# Substitutions in a minibinder against a multi-ubiquitin domain-containing protein

The target sequence, from a multi-ubiquitin domain-containing protein of the Terrabacteria group, is: MSWYHGVKQPTTEEYSMDAHAEARAKQITIHIDTQPYRVAAGPTLVAALRALTEPPVLAEKDLWLDIDDEQDQKLDPASTITAVEGMRFFTEIDAIVIRIDRVEYEVFERKMTGAQLRVVPSPDVAADRHLWLDVPDKRDVKVQDEDIIRLHDGIRFFTAPGRINPGQPDMANTGADGSGFSELDERDGA

The starting design, a 65-residue minibinder, is: DDNDSDAELSEVVANTVDLMAGYLARLREKARQEGESFSDAVRRYLEDNGFSERAIRAILNRLAQ

The predicted pose of the binder on its target:
Amino acid sequence: MSWYHGVKQPTTEEYSMDAHAEARAKQITIHIDTQPYRVAAGPTLVAALRALTEPPVLAEKDLWLDIDDEQDQKLDPASTITAVEGMRFFTEIDAIVIRIDRVEYEVFERKMTGAQLRVVPSPDVAADRHLWLDVPDKRDVKVQDEDIIRLHDGIRFFTAPGRINPGQPDMANTGADGSGFSELDERDGA
Amino acid sequence: DDNDSDAELSEVVANTVDLMAGYLARLREKARQEGESFSDAVRRYLEDNGFSERAIRAILNRLAQ
Repeated sequence: MSWYHGVKQPTTEEYSMDAHAEARAKQITIHIDTQPYRVAAGPTLVAALRALTEPPVLAEKDLWLDIDDEQDQKLDPASTITAVEGMRFFTEIDAIVIRIDRVEYEVFERKMTGAQLRVVPSPDVAADRHLWLDVPDKRDVKVQDEDIIRLHDGIRFFTAPGRINPGQPDMANTGADGSGFSELDERDGA
Repeated sequence: DDNDSDAELSEVVANTVDLMAGYLARLREKARQEGESFSDAVRRYLEDNGFSERAIRAILNRLAQ
């Protein structure tokens, strides 16, 4: 696994001023999400392309090369690509897998509210059920509709009977023993 | 002993750092304002982008000069 010091180490100001490399690498135009960028042609790590945008491409998004053929290519940030005139790139969030009540779902967001999570299953989580986040080594956390949950691959939720209306004890208040049924789901087959 | 592949990688890394220079300068300033080390901020960016520890060290070593 190699890298290397690519930058020669002259100070940036000095480098940009008196570039006696009058025969510099050709400048070209590429597009990222339809916006043009001028860059030197030639080999570069994909991570540099991801840093051209303002702000840089978010870590949860992938950069894709649109190829004339129908085969768009997902680009690894640590891979090398040779930039040429007219290349078109797009950004797209990768799917992650979450679990709700022992069922896996692919989602395309890294953050979802409790309300959004309730509509991930089909049918939606019924309004009279509470949604819980399974927290390893800690007490499970009841998810309110307005709570924003950061998702990661493999995150687990479960639902349990609860009360939306006052009139019965709020069994999901705290310390609900976690029905456990959703937690025990599935050896994920894999 | 460093091989020719290291020399080729160094050229790619040089071009990469040059392309990212604007972002790195902004990141350095932001890290200062937040009291975070610049190298930690760069490392976080690279980790978020899935770089291996080896690649991260190479890039950080280049930047620390």

The site centres on a largely nonpolar target helix, A47 to L52, bordered by strand residues V39, P43, T44 and L45 and loop residues P56, P77 and A78. The binder meets it with its first two helices and a loop. All structures and outcomes here are computational predictions, untested by experiment. Each variant is made from and compared with the current lead, initially the starting design.

## M to I at position 20 and Y to L at position 45

Binder M20, in the first helix, touches target A48 and A51. Binder Y45, in the second, contacts target A51 and P56 and hydrogen-bonds to the A47 backbone. Together, the substitutions shift predicted binding unfavorably. No reliable pose emerges. Leucine lacks tyrosine's hydrogen-bonding hydroxyl, though either change could be responsible.

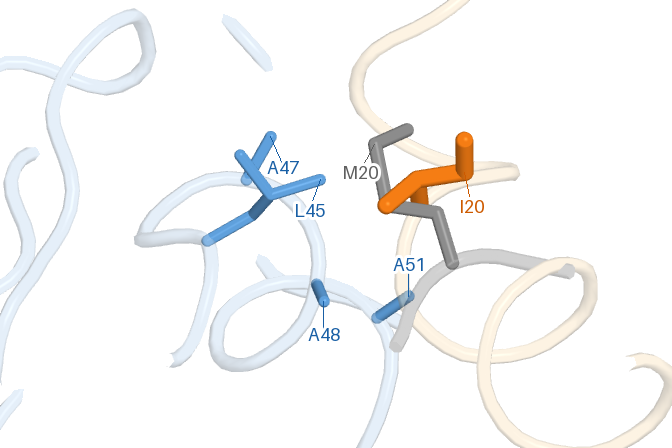
M to I at position 20, with the old side chain gray, the new one orange, and target L45, A47, A48 and A51 blue. In every panel, a dashed line is a polar contact in that particular model; the text counts only contacts that most of the models share.

## V to S at position 13

Binder V13, in the first helix, has no consistent target contact. Once serine is introduced, the modelled interaction weakens. The binder's placement becomes uncertain. Contacts do not explain this, but a polar side chain may unsettle the binder's own fold.

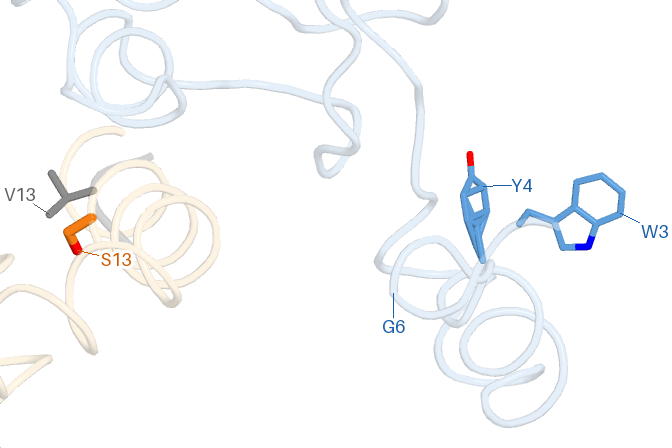
V to S at position 13, with target W3, Y4 and G6.

## L to P at position 19 and F to W at position 51

Binder L19, in the first helix, rests against target V39, T44, A48 and L52, while the binder's loop residue F51 meets target A47, P77 and A78. This variant's predicted binding underperforms the current lead. Its pose is unresolved. Proline probably disrupts the helix, although tryptophan's bulk may also contribute.

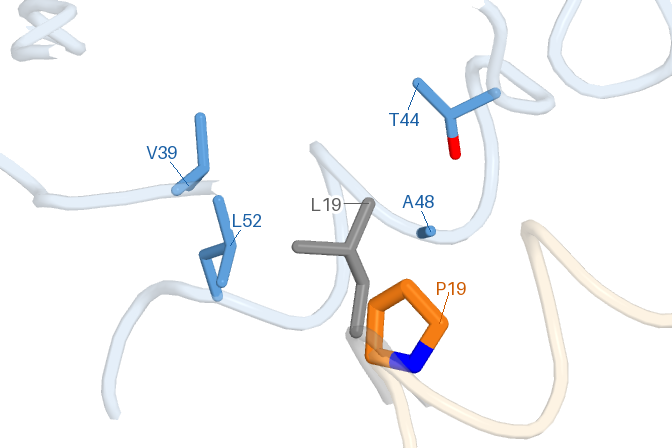
L to P at position 19, overlaid on the earlier pose, with target V39, T44, A48 and L52.

## L to I at position 19 and R to K at position 62

Binder L19 lies among target V39, T44, A48 and L52, whereas binder R62, in the third helix, only grazes target H5. Introducing both substitutions greatly increases predicted affinity, and this variant becomes the current lead.

The pose shifts, with I19 keeping leucine's partners and adding target L49, while K62 makes no lasting contact. Isoleucine branches nearer the backbone and may fit this nonpolar patch better, but neither substitution is tested alone.

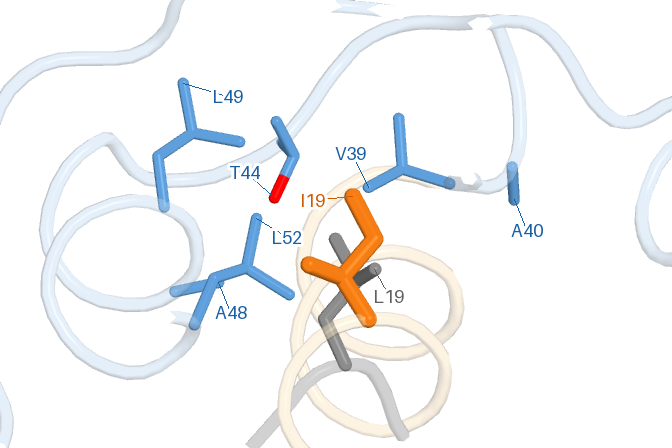
L to I at position 19, with target V39, T44, A48, L49 and L52.

## E to S at position 11 and N to D at position 15

In the binder's first helix, E11 leans on target P43 and N15 hydrogen-bonds to that proline's backbone. With both replaced, computed binding goes down sharply. No dependable arrangement is found. Aspartate cannot donate a hydrogen bond to a backbone carbonyl, a plausible cause, though shortening residue 11 may also matter.

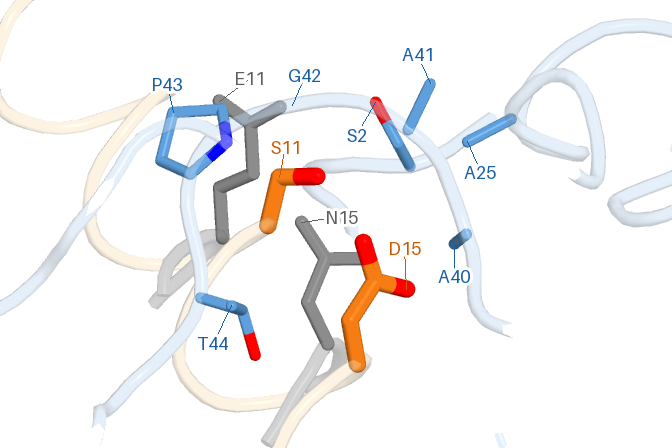
E to S at position 11 and N to D at position 15, with target G42, P43 and T44.

## R to E at position 26

Binder R26, in the first helix, forms a salt bridge with target E54. Glutamate here shifts predicted binding very unfavorably. E26 has no stable target partner, and binder F51 loses touch with target P77. The charge reversal likely turns attraction into repulsion.

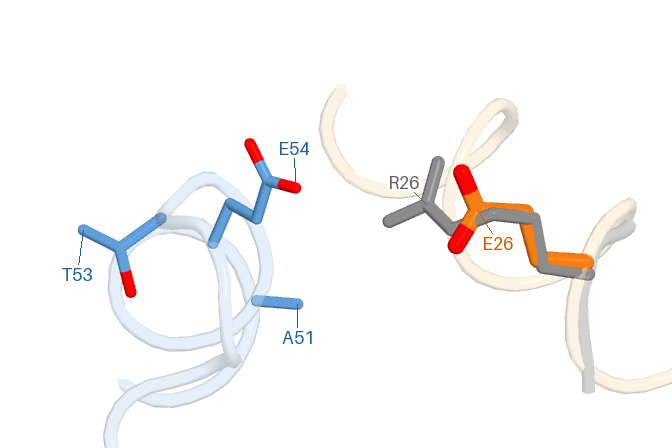
R to E at position 26, with target A51, T53 and E54.

## N to Y at position 15 and I to H at position 19

Binder N15 bonds to the target's P43 backbone, and binder I19 occupies the patch around target A48, L49 and L52. Once both substitutions are introduced, the modelled interaction weakens greatly. The binder cannot be placed reliably. Either ring may crowd the interface, and histidine brings polarity to a largely nonpolar surface.

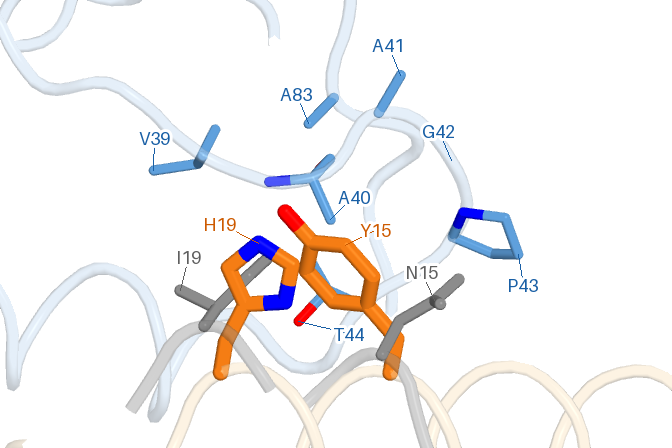
N to Y at position 15 and I to H at position 19, overlaid on the earlier pose, with target V39, P43 and T44.

## N to E at position 49

Binder N49, in the second helix, hydrogen-bonds to target R50 and touches P77. The glutamate variant's predicted binding falls short of the current lead. E49 gains a salt bridge with target R50 and keeps P77, but binder Y45 loses its bond to the target's A47 backbone. That loss may outweigh the new charge pair.

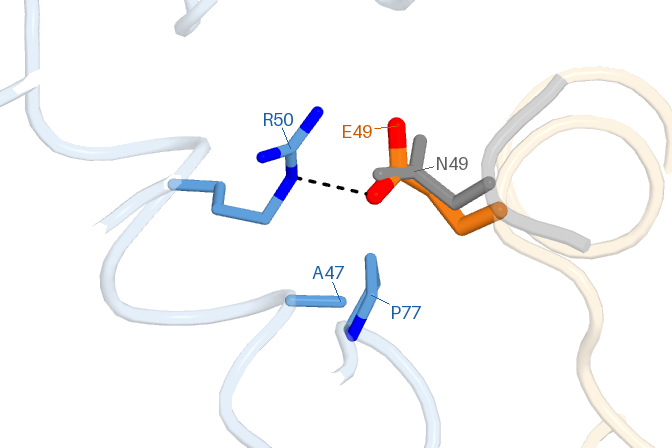
N to E at position 49, with target A47, R50 and P77.

## N to L at position 15

Binder N15 offers its amide to the backbone of target P43. Introducing leucine greatly decreases predicted affinity. The complex has no well-defined geometry. Leucine is similar in size but cannot hydrogen-bond through its side chain, suggesting that the amide matters.

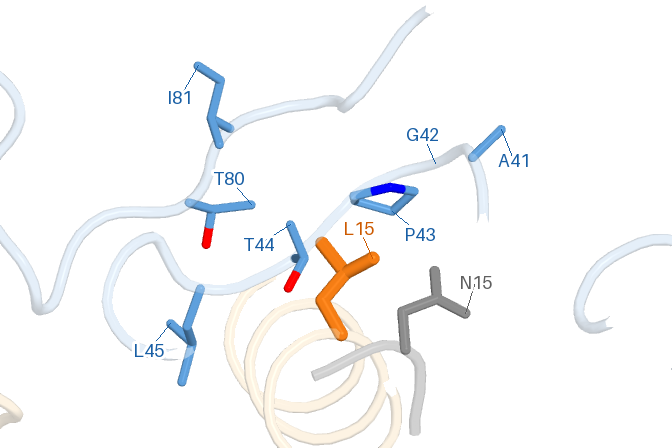
N to L at position 15, overlaid on the earlier pose, with target G42, P43 and T44.

## D to S at position 1

D1, in the binder's N-terminal loop, has no persistent target contact. With serine there, computed binding goes down. S1 likewise has no regular partner, so the contacts leave this result unexplained.

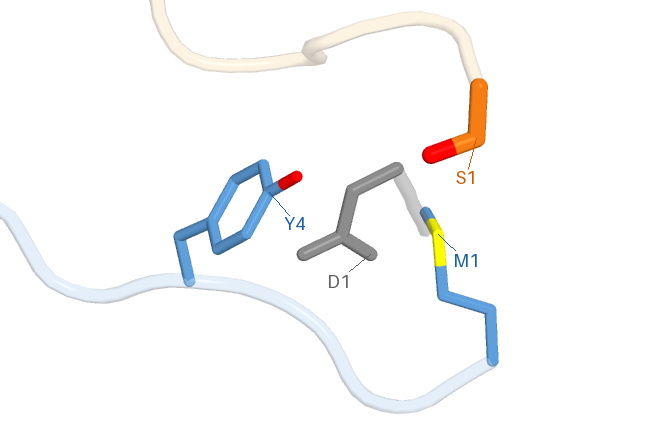
D to S at position 1, with target M1 and Y4.

## Y to Q at position 45

In the current lead, binder Y45 hydrogen-bonds to the backbones of target A47 and A51 and lies against A47 and P56. Glutamine shifts predicted binding very unfavorably. Q45 merely brushes target L58, and binder N49 loses its bond to target R50. Glutamine probably lacks the reach and flat surface that let tyrosine bond and pack at once.

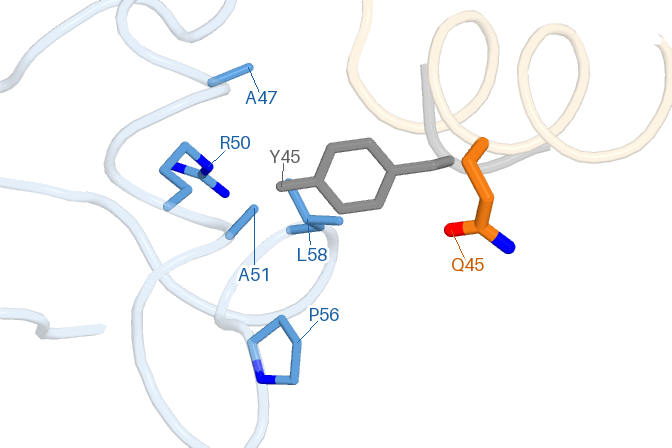
Y to Q at position 45, with target A47, R50, A51, P56 and L58.

## I to R at position 19

Binder I19 contacts target V39, T44, A48, L49 and L52. Once arginine is introduced, the modelled interaction weakens severely. No convincing pose remains, presumably because this hydrophobic patch accommodates a long, charged side chain poorly.

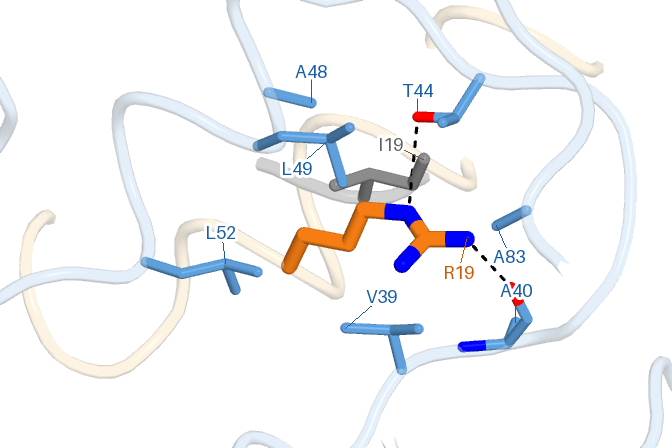
I to R at position 19, with target V39, T44, A48, L49 and L52.

## N to I at position 15

Binder N15 supplies the hydrogen bond to target P43. The isoleucine variant's predicted binding underperforms the current lead by a wide margin. Its placement is uncertain, and as with leucine, the missing hydrogen-bond donor is the likely cause.

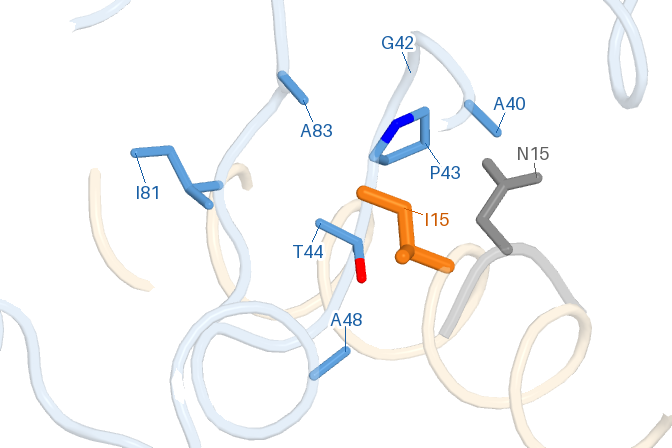
N to I at position 15, overlaid on the earlier pose, with target G42, P43 and T44.

## Y to R at position 45 and F to Y at position 51

Binder Y45 engages target A47, A51 and P56, while binder F51 covers target L45, A47, P77 and A78. Introducing this pair greatly decreases predicted affinity. No trustworthy contacts can be assigned. Losing the ring at position 45 would fit the glutamine result, but the added hydroxyl at 51 may share the blame.

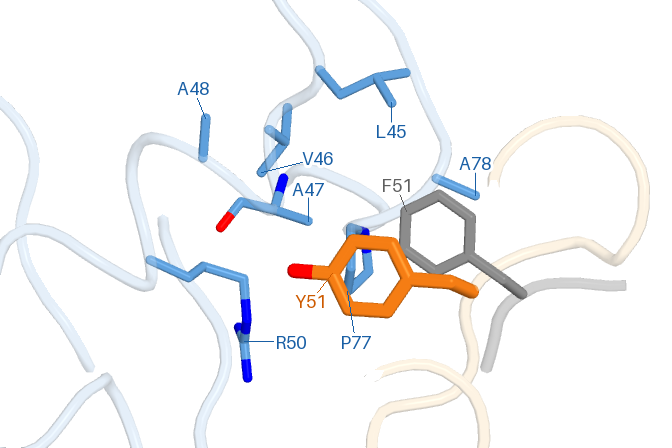
F to Y at position 51, overlaid on the earlier pose, with target L45, A47, P77 and A78.

## F to V at position 51

Binder F51 reaches from its loop to target L45, A47, P77 and A78. With valine there, computed binding goes up, and this variant becomes the current lead. V51 touches only target L45, while binder Y45 gains packing against target A51. A smaller side chain may let the nearby tyrosine settle more closely.

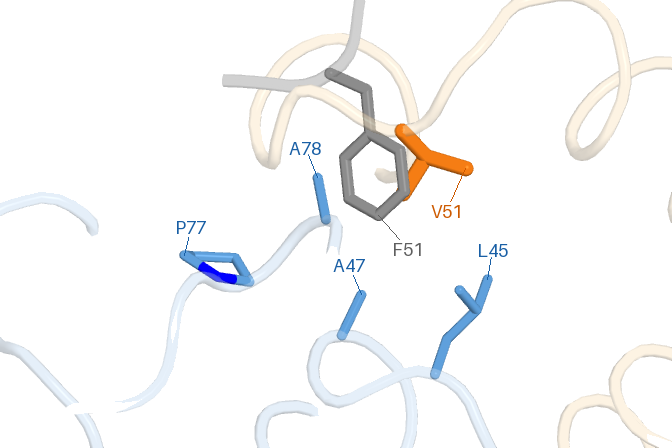
F to V at position 51, with target L45, A47, P77 and A78.

## The final design and the target's preferences

The best design overall carries L to I at position 19, R to K at position 62 and F to V at position 51. Its predicted binding far exceeds that of the starting design, and its interface is modelled with confidence.

Its sequence is: DDNDSDAELSEVVANTVDIMAGYLARLREKARQEGESFSDAVRRYLEDNGVSERAIRAILNKLAQ

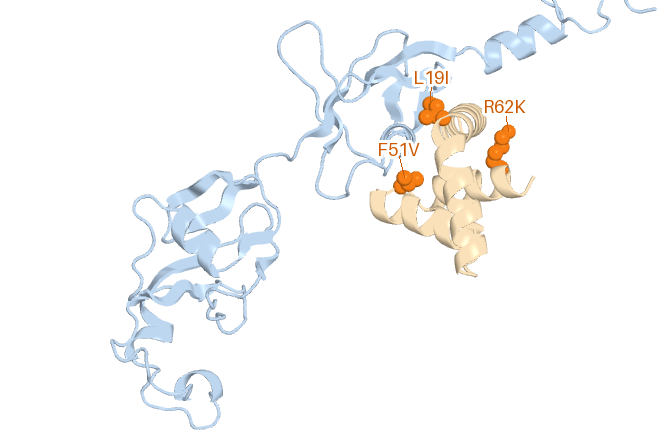
The final complex, with the target pale blue, the binder pale orange, and side chains that differ from the start as orange spheres.

The predictions favor a first binder helix with a nonpolar face held by polar anchors. Binder I19 fits among target V39, T44, A48, L49 and L52, flanked by binder V12, M20 and Y23. Binder N15 and T16 bond to the target backbone at P43 and L45, and the positive binder R26 pairs with target E54. The roles of V12, T16, M20 and Y23 rest mainly on modelled contacts, since none is varied alone. Beyond this helix, the predictions favor tyrosine at binder position 45, neutral asparagine at 49 and small, nonpolar valine at 51.

They disfavor nonpolar replacements at binder position 15, arginine at 19, glutamate at 26 or 49, and glutamine at 45. Proline and histidine at 19 are also suspect, though seen only in paired substitutions. Serine at 1 or 13 lowers predicted binding too, so even positions without regular target contacts cannot be assumed free to change.